# Side-chain changes in a minibinder against a Polaribacter HxlR-type protein

The target was an HxlR-type helix-turn-helix domain-containing protein from Polaribacter, and the sequence used may represent only one domain of it.

Target sequence: MDPNSLQTKSVKPHRSCAIAESIRVLGDKWSLLIMRDVILYKKCRFKEFKGSREKIATNILASRLKFLLEEGLLRKLDPTGTKKSTRYIATSAGLLVLPIIMEMYMFSINTVDKTALDTAQTLVREKFSVDRHLFEENRKAAYLDFVEELSELILT

Starting binder, 79 residues: SSVDDVRAILRALERDDPAGRLAGKLPELFDLIDELAAARRAGRRDDREVRRRFESTARRLATTDDELEAVHFAMIFLD

Predicted complex (target, then binder):
Amino acid sequence: MDPNSLQTKSVKPHRSCAIAESIRVLGDKWSLLIMRDVILYKKCRFKEFKGSREKIATNILASRLKFLLEEGLLRKLDPTGTKKSTRYIATSAGLLVLPIIMEMYMFSINTVDKTALDTAQTLVREKFSVDRHLFEENRKAAYLDFVEELSELILT
Amino acid sequence: SSVDDVRAILRALERDDPAGRLAGKLPELFDLIDELAAARRAGRRDDREVRRRFESTARRLATTDDELEAVHFAMIFLD
């Protein structure tokens, strides 16, 4: 959080600590996996999210996408009334989830013997040990470039 | 380099594909990676178009959820 900004906003009487609020928003298994698929894998359509290896059920996916829209982590790219299927993209707030996803990844690969890591896991571990911030910034830039490309196709 | 990283990931997928799901599909992707590397070495203006062709081709060639996941993961390193 930027130390020069207001640290508190209007606070509801029963608001818990910031970690607990983050758990309310992100603590569901599917919310984090959807944000992974959006930011890292550049998935944007309902059908693409259904294709994940974790095999999310259709009703759960629908309710989770609605929730992520309501919380402001996702937004719809296309105008209301568009005939094609909805395209979901991450908001600026949604992109804040990326460092969290990467820490979860690193937690998991750091709990296994390094000889068990596959090539991709070894490369991520190496990139993080050299410069985590650069790795994450490159991922954000790649995602924003992707969103720009999608928006350009709409205008043509 | 990011190109070398993607090449290494594709080679590992080739080795670890006992069912041959991707093995016959990878030469086109290796050609595109070599083209991207050449464009970057030459300072050509828009390696972005070659990257986009790689992504489009990879999505076309991946026909199972596992193949698509592997391709998506490799593309993380393509920047």

The site combined hydrophobic helical residues of the target, including L40, Y41, A120, L123 and V124, with charged ones such as K42, R53, K127 and R139. The binder approached it with helices 1, 3 and 4. All structures and binding outcomes described here were computed, and none was measured. Each trial was built on and compared with the best design up to that point, called the parent.

## Trial 1: I76W

Binder I76, in helix 4, packed against target L40, Y41 and R139, and its backbone hydrogen-bonded to R139. I76W was predicted to tie with the parent and was not kept. Tryptophan preserved the L40 and R139 interactions but exchanged Y41 for F135, so the larger ring seemingly traded contacts without a net benefit.

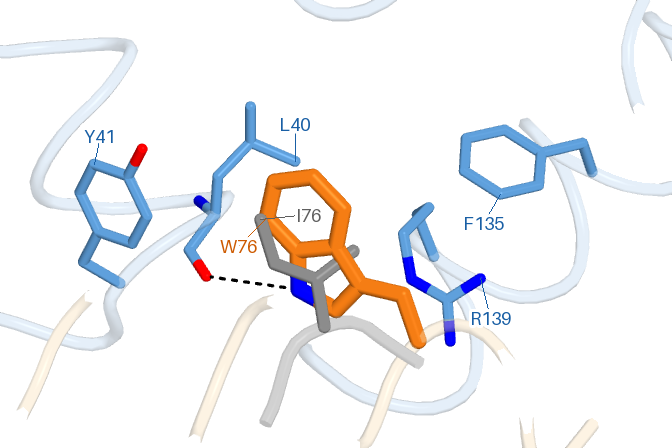
I76W beside target L40, Y41, F135 and R139, with the old side chain in gray, the new one in orange and target residues in blue. In every panel, a dashed line is a polar contact in that particular model; the text counts only contacts that most of the models share.

## Trial 2: D65S

Binder D65, in helix 4, lay against target G51 and formed a salt bridge with K55. Under D65S, predicted affinity did not move, and the parent was retained. Serine only grazed the target from G51 to R53 and at K55, suggesting that the salt bridge had contributed little.

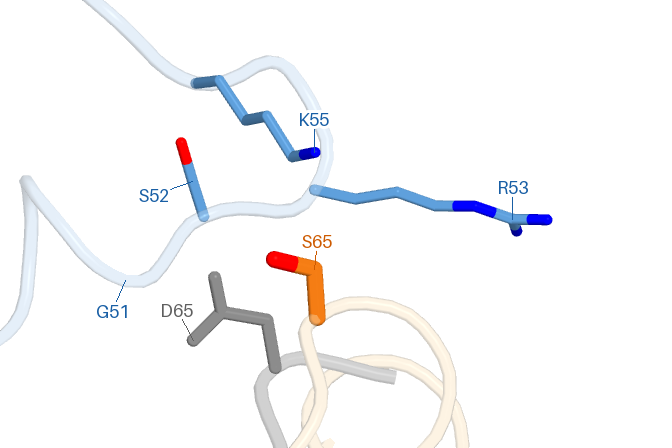
D65S with target G51, S52, R53 and K55.

## Trial 3: D65A

The same binder aspartate, with its contacts to target G51 and K55, was next replaced by alanine. In the model, D65A bound about as well as the parent and was not adopted. Alanine merely brushed target G51, S52 and R53. Even a polar group appeared dispensable here.

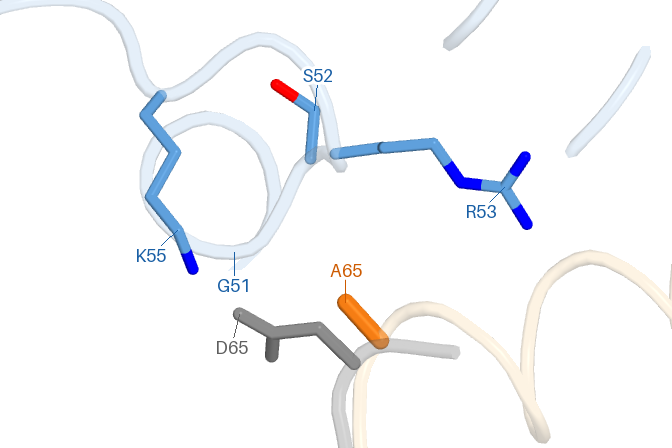
D65A with target G51, S52, R53 and K55.

## Trial 4: I9E and D79R

Binder I9, in helix 1, rested on target A120 and L123, while the terminal D79 paired with target R139 and touched A142. With I9E and D79R together, the predicted hold on the target was far looser, and both were discarded. The variant could not be placed with confidence. Glutamate may have put charge against a hydrophobic patch, and arginine may have repelled R139, but the two effects could not be separated.

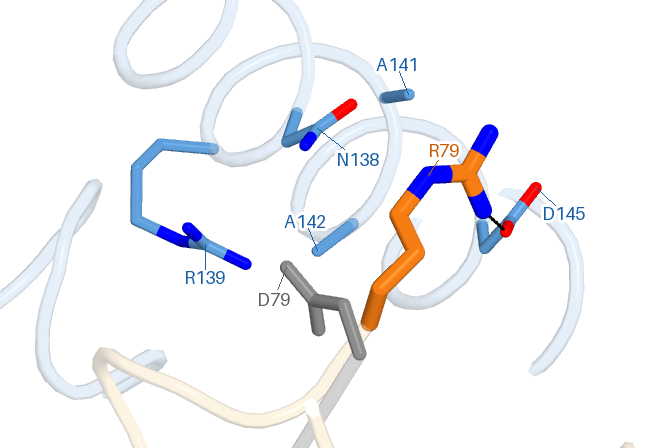
D79R with target N138, R139, A141, A142 and D145.

## Trial 5: E55Q

Binder E55, in helix 3, formed a salt bridge with target K42. The E55Q variant was expected to keep the parent's affinity and was set aside. Glutamine made only marginal contact with target K42 and F146. The lost ion pair was probably worth little, as is common where water competes for both charges.

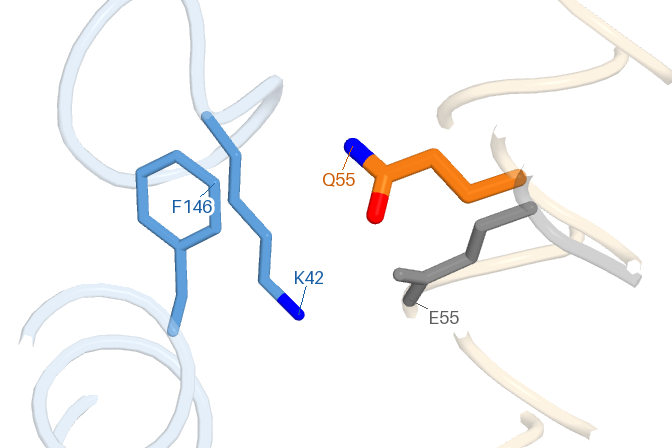
E55Q with target K42 and F146.

## Trial 6: R59E

Binder R59, also in helix 3, lightly touched target Y41 and K42. Against the parent, R59E lost on predicted binding and was dropped. No reliable binding arrangement emerged, and arginine's faint contacts did not explain the loss. Reversing the charge next to binder E55 might have unsettled the binder itself.

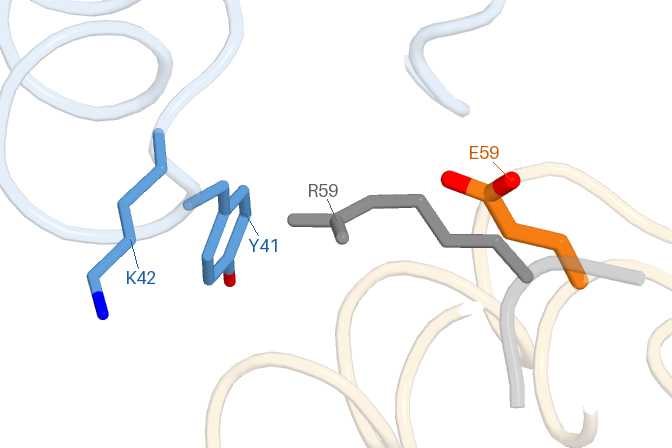
R59E, overlaid on the parent's pose, with target Y41 and K42.

## Trial 7: D65T

Binder D65, still touching target G51 and paired with K55, was changed to threonine. Computed affinity stayed level under D65T, so the parent stood. Threonine hydrogen-bonded to the backbone of target G51 and packed along G51, S52 and R53. As with serine and alanine, the details of this contact seemed to matter little.

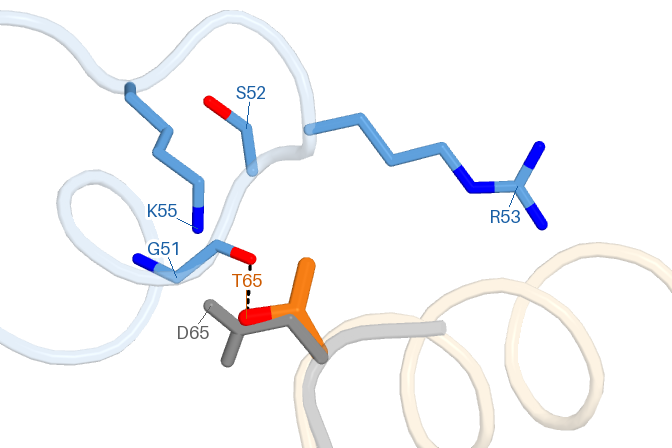
D65T with target G51, S52, R53 and K55.

## Trial 8: F77W

Binder F77, near the end of helix 4, sat against target L123 and V124. Relative to the parent, F77W was predicted to bind about the same, and it was not kept. Tryptophan retained both contacts and extended to target K127 and F135. The site evidently had room for the ring, but the extra bulk brought no apparent reward.

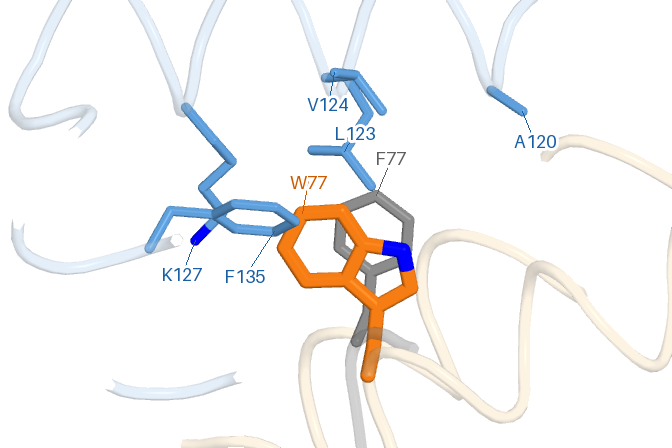
F77W with target A120, L123, V124, K127 and F135.

## Trial 9: A12E

Binder A12, in helix 1, only just reached target T119. With A12E, the modelled hold became tighter, and this design became the parent. Glutamate packed against target D118 and T119 and hydrogen-bonded to both the side chain and the backbone of T119. Binder I9 also gained contact with T119. The hydrogen bonds probably anchored helix 1 well enough to outweigh the nearby negative charge of D118.

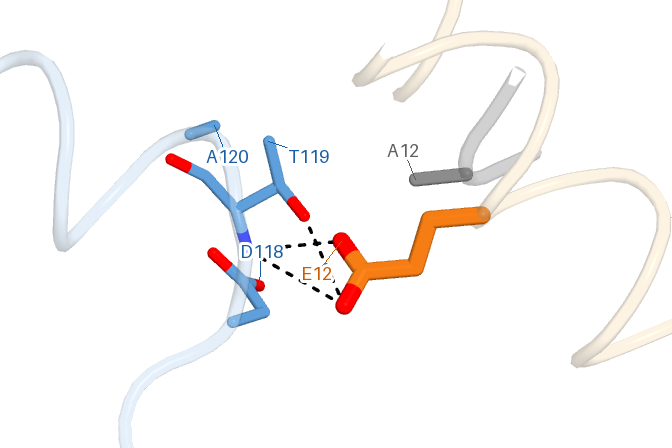
A12E with target D118, T119 and A120.

## Trial 10: D5L and E69N

Binder D5, in helix 1, touched target L123 and paired with K127. In this parent, binder E69 in helix 4 formed a salt bridge with target R36, hydrogen-bonded to Y41 and packed against Y41 and R53, close to the like-charged E54. The variant with D5L and E69N was predicted to lose affinity and was rejected.

Leucine lay against target L123, V124 and K127, whereas asparagine only skimmed K43 and G51 to R53. Binder I9 lost contact with T119 and L123, and E12 lost its bond to the T119 backbone. Removing either acid could have contributed, as could the weaker seating of helix 1.

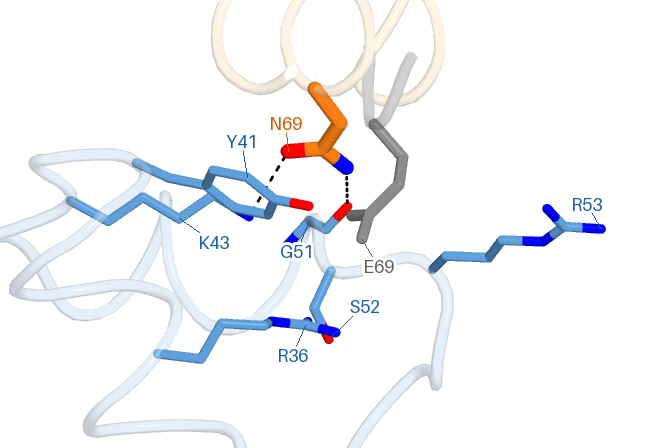
E69N with target R36, Y41, K43, G51, S52 and R53.

## Trial 11: I76F

Binder I76 still packed against target L40, Y41 and R139. I76F fell behind the parent in predicted binding and was not kept. Phenylalanine touched L40 and V124 and preserved the backbone bond to R139, but no longer packed against Y41 or R139. Binder E69 and F73 also lost interactions with Y41, although H72 gained a bond to its backbone. Since tryptophan had been tolerated, the likelier cause was a disturbed fit around Y41 rather than size alone.

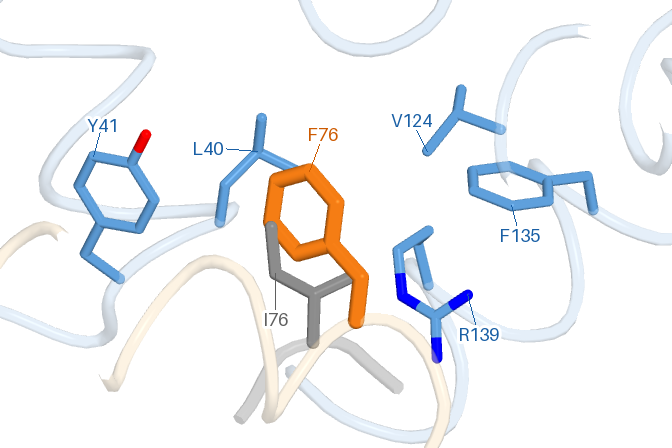
I76F with target L40, Y41, V124, F135 and R139.

## Trial 12: E69Q

Binder E69, which paired with target R36, hydrogen-bonded to Y41 and lay against R53, was now changed alone. Under E69Q, predicted affinity moved downward, and glutamate was retained. Glutamine still packed against Y41 and R53 and bonded to the R53 backbone, but the R36 salt bridge and Y41 hydrogen bond were gone. Binder D79 also lost contacts with target K42 and A142. Because the two side chains are similar in size, the carboxylate probably mattered, consistent with the E69N result.

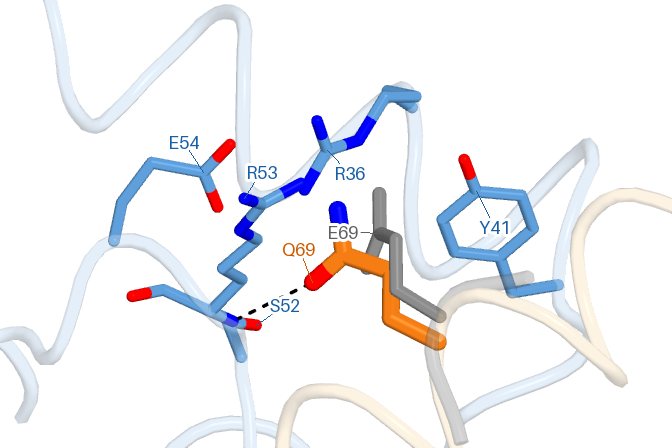
E69Q with target R36, Y41, S52, R53 and E54.

## Trial 13: R48K

Binder R48, in helix 3, lay against target E149 and formed a salt bridge with it. R48K bound much like the parent in the model and was not carried forward. Lysine had no persistent target contact, while binder E55 regained its pairing with K42. The E149 bridge may have been weak, or its loss offset.

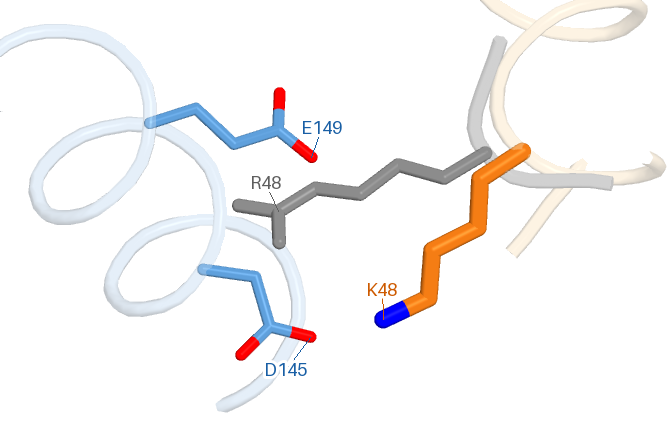
R48K with target D145 and E149.

## Trial 14: F77L

In this parent, binder F77 packed against target L123, V124 and K127. F77L tightened the predicted hold and was carried forward. Leucine touched the same residues, while binder E69 and H72 lost some packing, so the contacts did not explain the gain. Leucine favors helices and may have fitted more comfortably, which would agree with the lack of benefit from tryptophan.

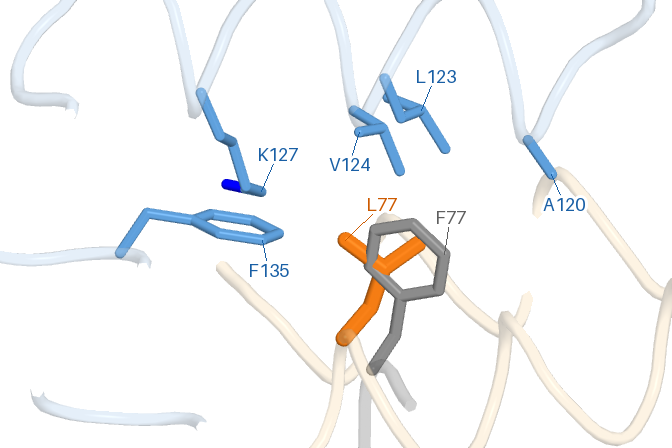
F77L with target A120, L123, V124, K127 and F135.

## Trial 15: L68K

Binder L68, in helix 4, had no lasting contact with the target. The L68K variant was predicted to gain affinity and became the parent. Lysine made no stable contact either, and binder F73 lost its packing against target Y105. The interface offered no explanation, although lysine may have suited the binder's own surface better.

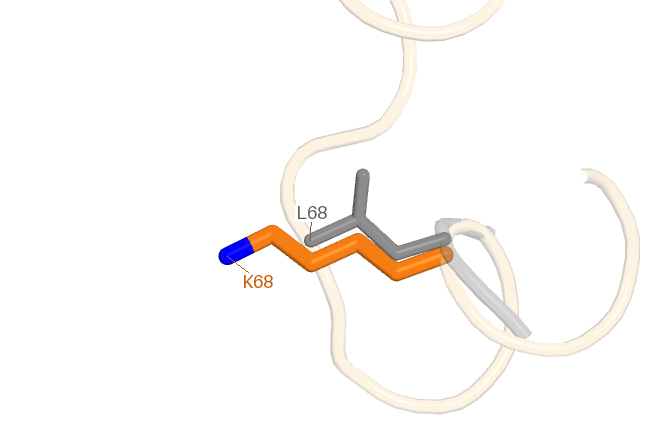
L68K, with no target residue close enough to be drawn.

## Trial 16: A39V and F73W

Binder A39, in helix 2, did not engage the target, whereas F73, in helix 4, packed against target Y41, A120, Q121 and V124. Against the parent, A39V with F73W won on predicted binding, and both were kept.

Valine stayed out of the interface. Tryptophan retained A120 and V124 and reached L40 and Y105 in place of Y41 and Q121. Binder E69 and I76 regained interactions with Y41, and D5 with K127, while a few other contacts lapsed. The larger ring plausibly filled this hydrophobic region better, but neither change was tested alone.

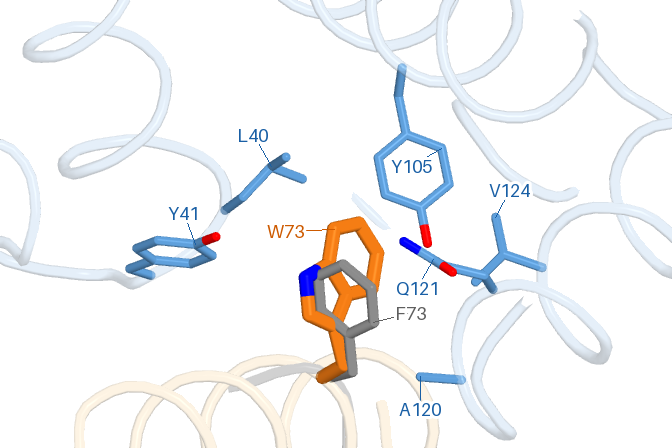
F73W with target L40, Y41, Y105, A120, Q121 and V124.

## Trial 17: D65N

Binder D65 now rested against target R53. D65N left computed affinity essentially unchanged and was not adopted. Asparagine made the same contact, again suggesting that this position did not need a charge.

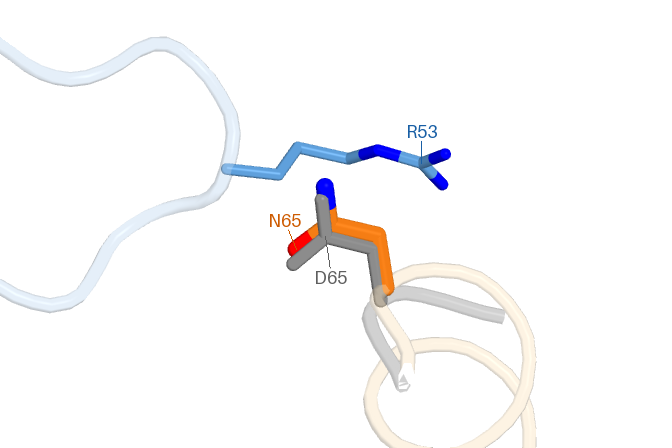
D65N with target R53.

## Trial 18: R48F and D79E

Binder R48 now scarcely reached target E149, and D79 paired with target K42 and touched A142. With R48F and D79E together, the parent and variant were predicted to bind about equally, and neither change was kept. Phenylalanine packed against E149, apparently to little effect, and glutamate reproduced the aspartate's contacts, as might be expected from its shared charge.

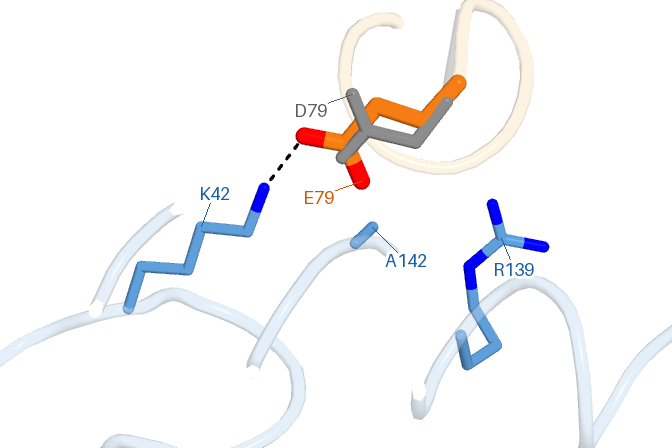
D79E with target K42, R139 and A142.

## Final design

The best design overall came from trial 16. It carried A12E, A39V, L68K, F73W and F77L, had a confidently modelled interface, and was predicted to bind far better than the starting design.

Final sequence: SSVDDVRAILRELERDDPAGRLAGKLPELFDLIDELAAVRRAGRRDDREVRRRFESTARRLATTDDEKEAVHWAMILLD

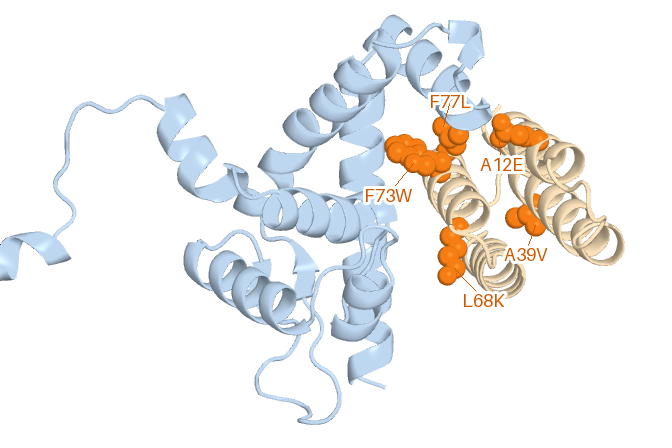
The final complex, with the target in pale blue, the binder in pale orange and the side chains that differ from the start as orange spheres.

## What the predictions favor for this target

The predictions favored a hydrophobic face on binder helix 4. W73, introduced together with V39, covered target L40, Y105, A120 and V124. I76 fitted against L40, Y41 and R139, and L77 lay on L123 and K127. Greater bulk was no general remedy, since aromatic residues at 76 tied or lost and leucine was preferred at 77.

Among polar contacts, the models favored glutamate at binder position 12, bonded to target T119, and at 69, bonded to Y41. The best design also kept a hydrophobic I9 against T119 and A120, and acids at 5 and 79 facing K127 and K42, although these were only changed in pairs. Binder positions 48, 55 and 65 tolerated the loss of their salt bridges, while lysine at 68 helped without steady target contact.

The changes to avoid, according to the predictions, were an amide at 69, phenylalanine at 76, glutamate at 59, and the combination of I9E with D79R.